Side-chain substitutions in a minibinder against a Listeria DUF6678 protein

The target, a DUF6678 family protein from Listeria welshimeri: METRIDKYNEYKYYLAQHDDWITKLKLRVANITKEKKLYPIMNDSKWLSLQFAIDESLAFPPPYIDKYVTDEKEPDLTEIYQKIPTYHGDWSNYYEEGLPPLFNIEWLKVIPKYSQFQGHLIDGEIFDETIAFRELLLKENIPYEEERGVFTIYGYQSAH

The starting 94-residue minibinder: STIYKDLYKLFMAGNDDDDETLEEIKKILKKYYGKQMTDDEIDELANQLLDIMVEGYKKIREVIANGGDSLQVRVIITAVMRNLRKAVSDFVSR

Co-folded model of the target and the binder:
Amino acid sequence: METRIDKYNEYKYYLAQHDDWITKLKLRVANITKEKKLYPIMNDSKWLSLQFAIDESLAFPPPYIDKYVTDEKEPDLTEIYQKIPTYHGDWSNYYEEGLPPLFNIEWLKVIPKYSQFQGHLIDGEIFDETIAFRELLLKENIPYEEERGVFTIYGYQSAH
Amino acid sequence: STIYKDLYKLFMAGNDDDDETLEEIKKILKKYYGKQMTDDEIDELANQLLDIMVEGYKKIREVIANGGDSLQVRVIITAVMRNLRKAVSDFVSR
């Protein structure tokens, strides 16, 4: 059985294998968080605990929208409360498609619902893990904000 | 395990033949949506995804030609993947 320590070591190995651009990224993140006066809320260990708990406990990896510290544009949130995602979330580390290096997550907005696309003529089947996801966050002691079924988890947050 | 991991692998393979890339995109779309999309829907979405990949390759080539570093290339790859995700999500939600 893969342990949480094994997951942490895999992440550290990934960072070491990509040191050429990870070092530059860390400096850029540090400069932006200082400039914007953002305080760390999550660390790499808590992010990894969340990823492990999702893999262990949920029927599907919940969809999310992410904001990187290094993003120049805000993500598009116009339909976040109105539409149920038609995809599973990718909670893997170290892929450009999945999560960024964990220190570059400013926030995630997690929508623990999935509509299985069945073609444009048939309504999708809805899968909802909101209760399970909330319980997971509480068990793992992960701070969050919840609004209309969307969970915001901050990597960094301003004092205000 | 997701369509986006398959699209990522295709993009990173860096095939310079647009017709071959289009056919690989169609194969990926058929793998995940072959029972839910018509051939016309697959063709329409595949061309949208191809346009995103082609623009991404162009931007990467320009960055490399101008002496850009690996971080600049990684920023472009991230933008491509977010655009691919948005295009698929918008298409299946219409």

The target site combines a helical patch (Trp21, Lys24, Leu25), a strand carrying Asp66 and Tyr68, and loops bearing Asp71, Glu96, Glu97, Phe117 and His120. The binder meets it mostly through helix 4. All structures and binding effects here are computed and would need confirming by experiment. Substitutions are in the binder, and each mutant is built on and compared with the parent, the best design so far.

1. Y33L+R82F+R94M is predicted to impair binding severely, leaving no reliable pose. In the parent, Tyr33 rests on target Phe117, Arg82 forms salt bridges with target Asp66 and Asp71, and Arg94 only grazes target His120. Phenylalanine cannot pair with acids, so R82F is a plausible culprit, though it is not tested alone.

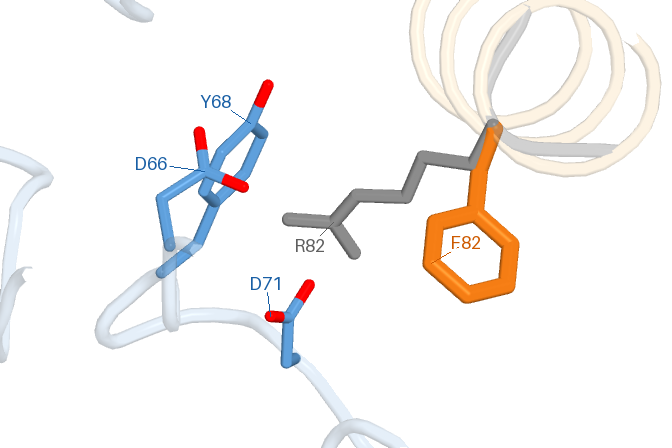
R82F near target Asp66, Tyr68 and Asp71, overlaid on the parent's pose, with the old side chain gray, the new one orange and target residues blue. In every panel, a dashed line is a polar contact in that particular model; the text goes by what most predictions agree on, which may be fewer bonds.

2. E41P+D69P is predicted to be very damaging, with no dependable docking. It removes Glu41's hydrogen bond to target His120 and Asp69's salt bridge to target Lys24. Proline may also distort helix 3 or the loop before helix 4.

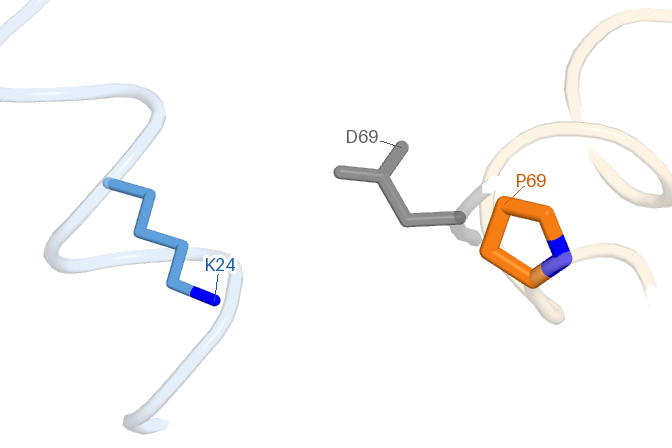
D69P beside target Lys24.

3. Y4H+Y33I is predicted to impair binding sharply, and the binder cannot be placed with confidence. The parent's Tyr4 lies against target Glu97, and its Tyr33 against target Phe117. Both replacements are smaller, and isoleucine offers no aromatic face, so lost packing is a reasonable guess.

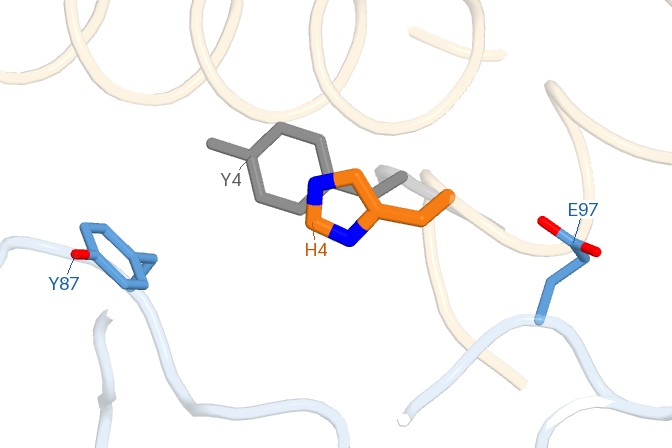
Y4H with target Tyr87 and Glu97.

4. K5Q+V75M+T78F is predicted to improve binding and becomes the parent. Thr78 reached only target Tyr68, whereas Phe78 also meets target Trp21, Glu96 and Pro101, suggesting that a large ring fills this partly aromatic space better. Gln5 trades a salt bridge with target Asp90 for packing on target Tyr94 and Glu97, and Met75 brushes target Arg28 and Thr70. Binder Arg82 and Arg85 gain hydrogen bonds to the target backbone. The three substitutions share the credit.

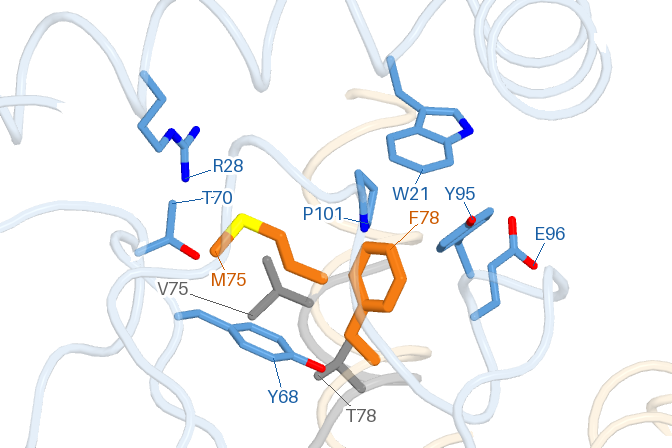
T78F and V75M among target Trp21, Arg28, Tyr68, Thr70, Glu96 and Pro101.

5. For L71R+M81W+R94N, the prediction is a major loss of binding, with no credible pose. Leu71 normally nestles against target Trp21, Lys24 and Leu25, where arginine would bring positive charge to a greasy patch beside a lysine. Tryptophan may also be too bulky where Met81 meets target Glu97.

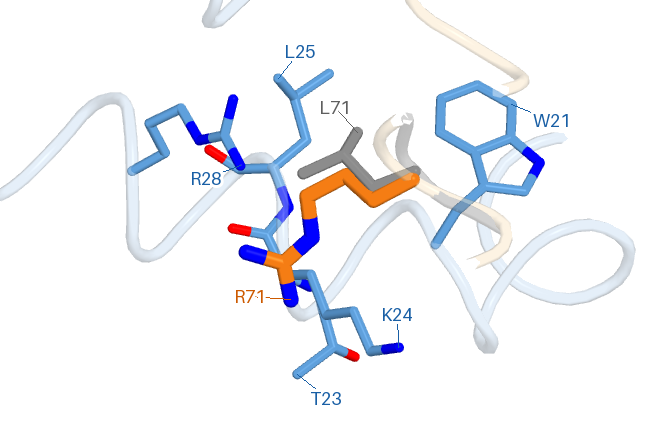
L71R overlaid on the parent's pose, near target Trp21, Lys24, Leu25 and Arg28.

6. R74K+F91N is predicted to be damaging. Lys74 keeps arginine's packing on target Trp21 and salt bridge to target Glu96. Asn91, however, loses both the packing and the backbone hydrogen bond that Phe91 made with target His120, and binder Tyr33 and Met37 come off target Phe117. This points to the missing ring, which may brace that end of the interface.

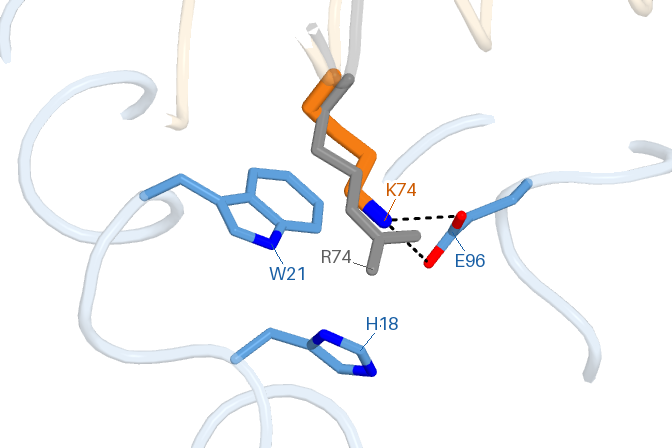
R74K with target His18, Trp21 and Glu96.

7. Q5N+R74M+R82G is predicted to impair binding greatly. Asn5 no longer reaches target Tyr94, and Met74 stays on target Trp21 but gives up the salt bridge to target Glu96. Gly82 loses all of arginine's interactions with target Asp66, Tyr68 and Asp71. That is probably the heaviest cost, and glycine may weaken the helix too.

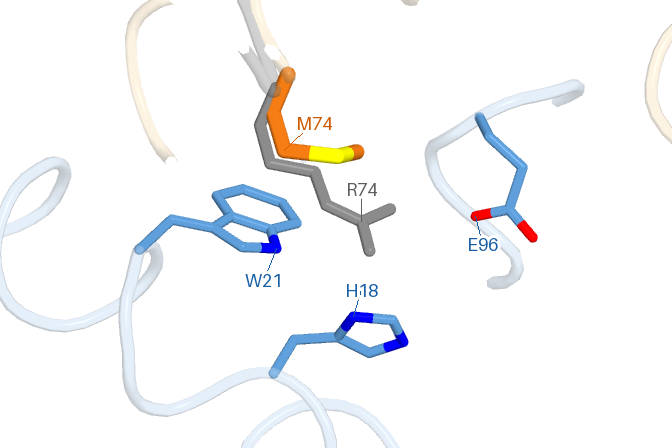
R74M with target His18, Trp21 and Glu96.

8. Q36W+R74I+F91L is predicted to impair binding. Trp36 touches target Phe117 and Gln118 just as glutamine did. Ile74 retains target Trp21 but has no polar group for target Glu96, and Leu91 scarcely reaches target His120, which also loses its hydrogen bond from binder Glu41. Hydrophobicity alone seems insufficient at 74, 91 or both.

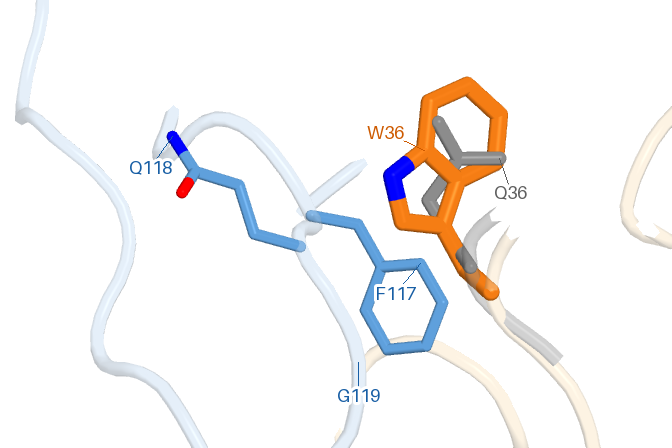
Q36W beside target Phe117, Gln118 and Gly119.

9. S89D+F91Y is predicted to be tolerated, with essentially no change, so the parent stays. Tyr91 reproduces phenylalanine's contacts with target His120, consistent with the ring being what matters. Asp89 still sits on target Tyr87 and adds a hydrogen bond to target Thr86, without net benefit.

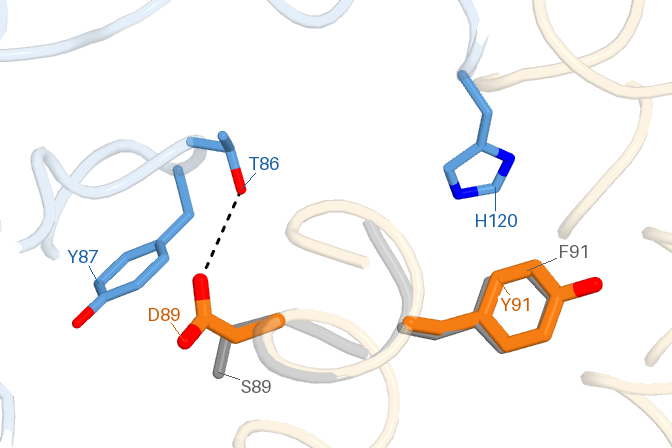
S89D and F91Y with target Thr86, Tyr87 and His120.

10. L71I+F78S+K86D is predicted to be damaging. Ser78 keeps only target Tyr68 from phenylalanine's broad footprint, and Ile71 exchanges target Trp21 for Arg28. Both therefore leave the target's tryptophan, which likely outweighs the new contacts nearby. Binder position 86 makes no lasting contact before or after.

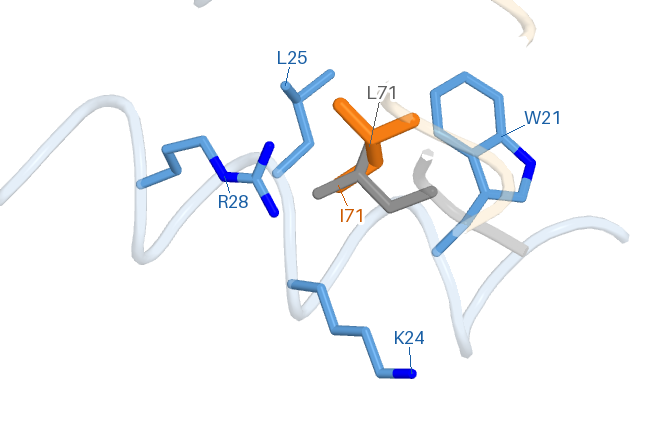
L71I among target Trp21, Lys24, Leu25 and Arg28.

11. With M75Q+R85Y+R94Y, predicted binding falls steeply and no trustworthy pose remains. Met75 and Arg94 are peripheral in the parent, whereas Arg85 hydrogen-bonds to the backbone of target Glu97. Swapping that flexible cation for a rigid ring beside an acidic loop is the likeliest problem.

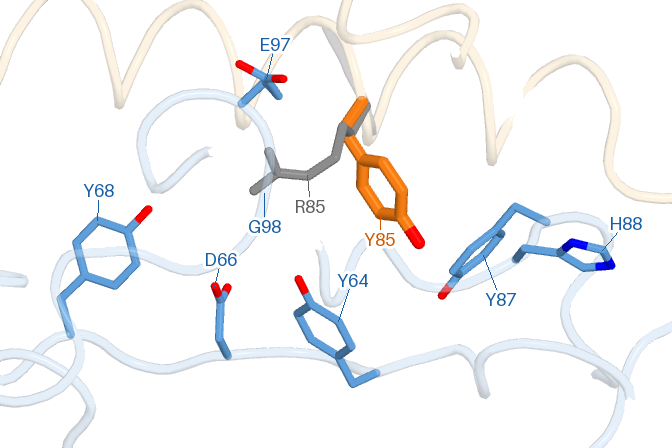
R85Y overlaid on the parent's pose, near target Asp66, Tyr68, Tyr87, Glu97 and Gly98.

12. R82E+R85A is predicted to be highly damaging, with no convincing complex. Glu82 would face target Asp66 and Asp71 with like charge in place of salt bridges, and alanine cannot make Arg85's side-chain hydrogen bond to the target Glu97 backbone. This acidic surface appears to need positive partners.

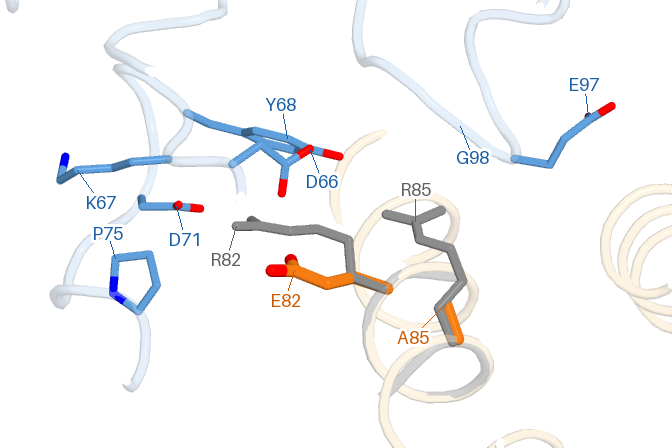
R82E and R85A overlaid on the parent's pose, near target Asp66, Tyr68, Asp71 and Glu97.

13. Y33M+L71I is predicted to impair binding drastically, leaving the pose uncertain. The parent's Tyr33 contacts target Phe117, and its Leu71 the target Trp21 patch. Mutant 10 still docks with Ile71, so suspicion falls on losing the ring at 33, or on the combination.

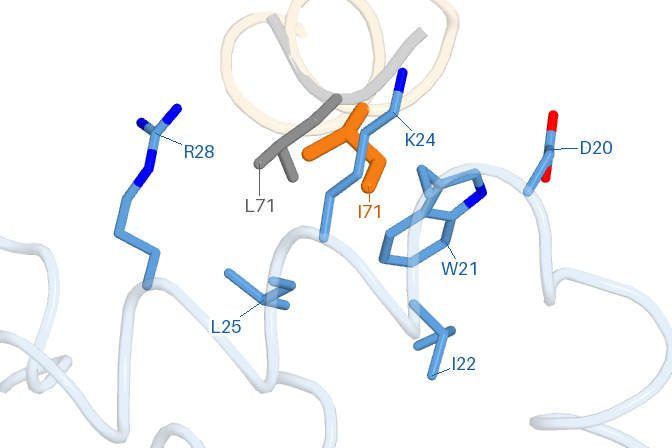
L71I overlaid on the parent's pose, near target Trp21, Lys24, Leu25 and Arg28.

14. R74Q+S89A is predicted to be advantageous and is carried forward as the parent. Gln74 stays on target Trp21 and replaces the salt bridge to target Glu96 with a hydrogen bond, so charge appears dispensable here. Ala89 sits on target Tyr87 as serine did. The contacts do not explain the gain, though alanine's preference for helices may contribute.

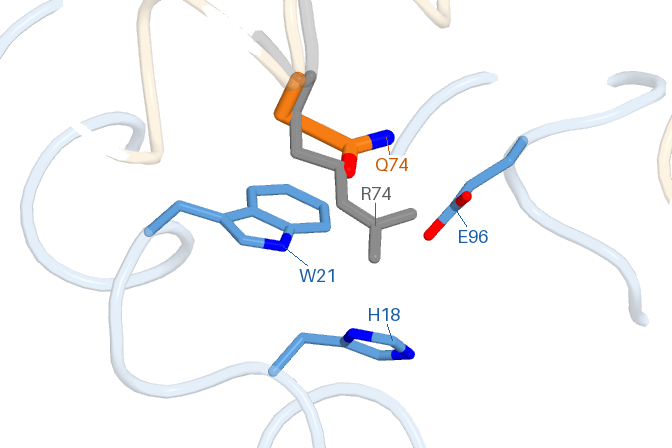
R74Q with target His18, Trp21 and Glu96.

15. Y8F+E41D is predicted to impair binding. Without the hydroxyl, Phe8 loses tyrosine's hydrogen bond to target Glu96 and touches only target Glu97. Asp41, a methylene shorter than glutamate, no longer hydrogen-bonds to target His120. Either small trim could account for the loss.

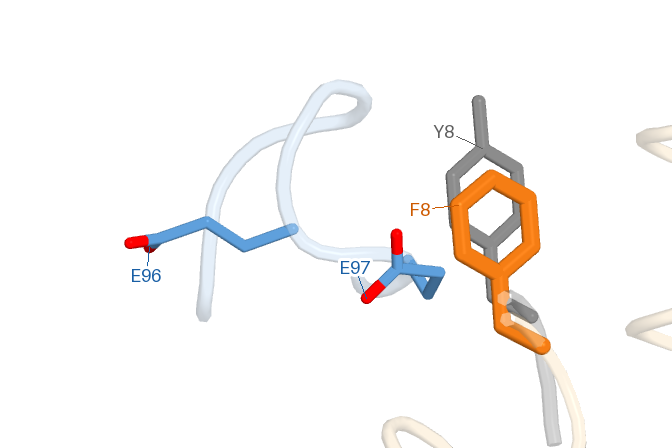
Y8F beside target Glu96 and Glu97.

The best design is mutant 14, which carries K5Q+R74Q+V75M+T78F+S89A. It is predicted to bind far better than the starting design, with a confidently modelled interface.

Its sequence: STIYQDLYKLFMAGNDDDDETLEEIKKILKKYYGKQMTDDEIDELANQLLDIMVEGYKKIREVIANGGDSLQVQMIIFAVMRNLRKAVADFVSR

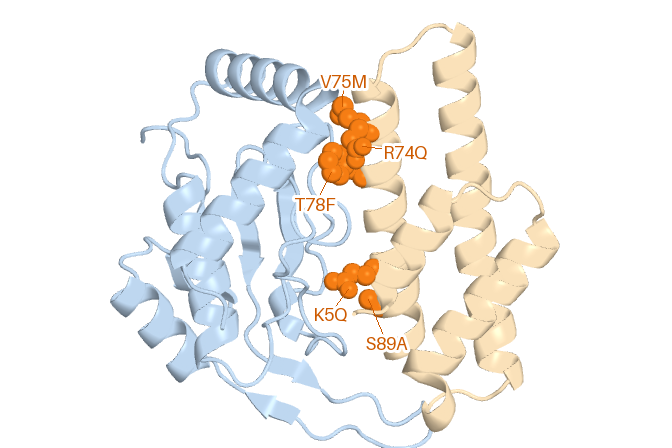
The final complex, with the target pale blue, the binder pale orange and side chains that differ from the start as orange spheres.

Because every mutant combines substitutions, the preferences at single positions are inferences. Along binder helix 4, the predictions favor leucine at 71 and a large aromatic at 78 against the target's Trp21 and Tyr68 region. They favor a polar side chain at 74, with glutamine reaching target Glu96, and arginines at 82 and 85 facing target Asp66, Asp71 and the Glu97 backbone. Alanine suffices at 89.

Toward the edges, the predictions favor binder Tyr33 against target Phe117, phenylalanine or tyrosine at 91 with Glu41 against target His120, and Tyr8 bonding to target Glu96. They disfavor removing the rings at 33, 78 or 91, neutralizing or reversing the charge at 82 and 85, putting arginine or isoleucine at 71, and introducing prolines at 41 and 69.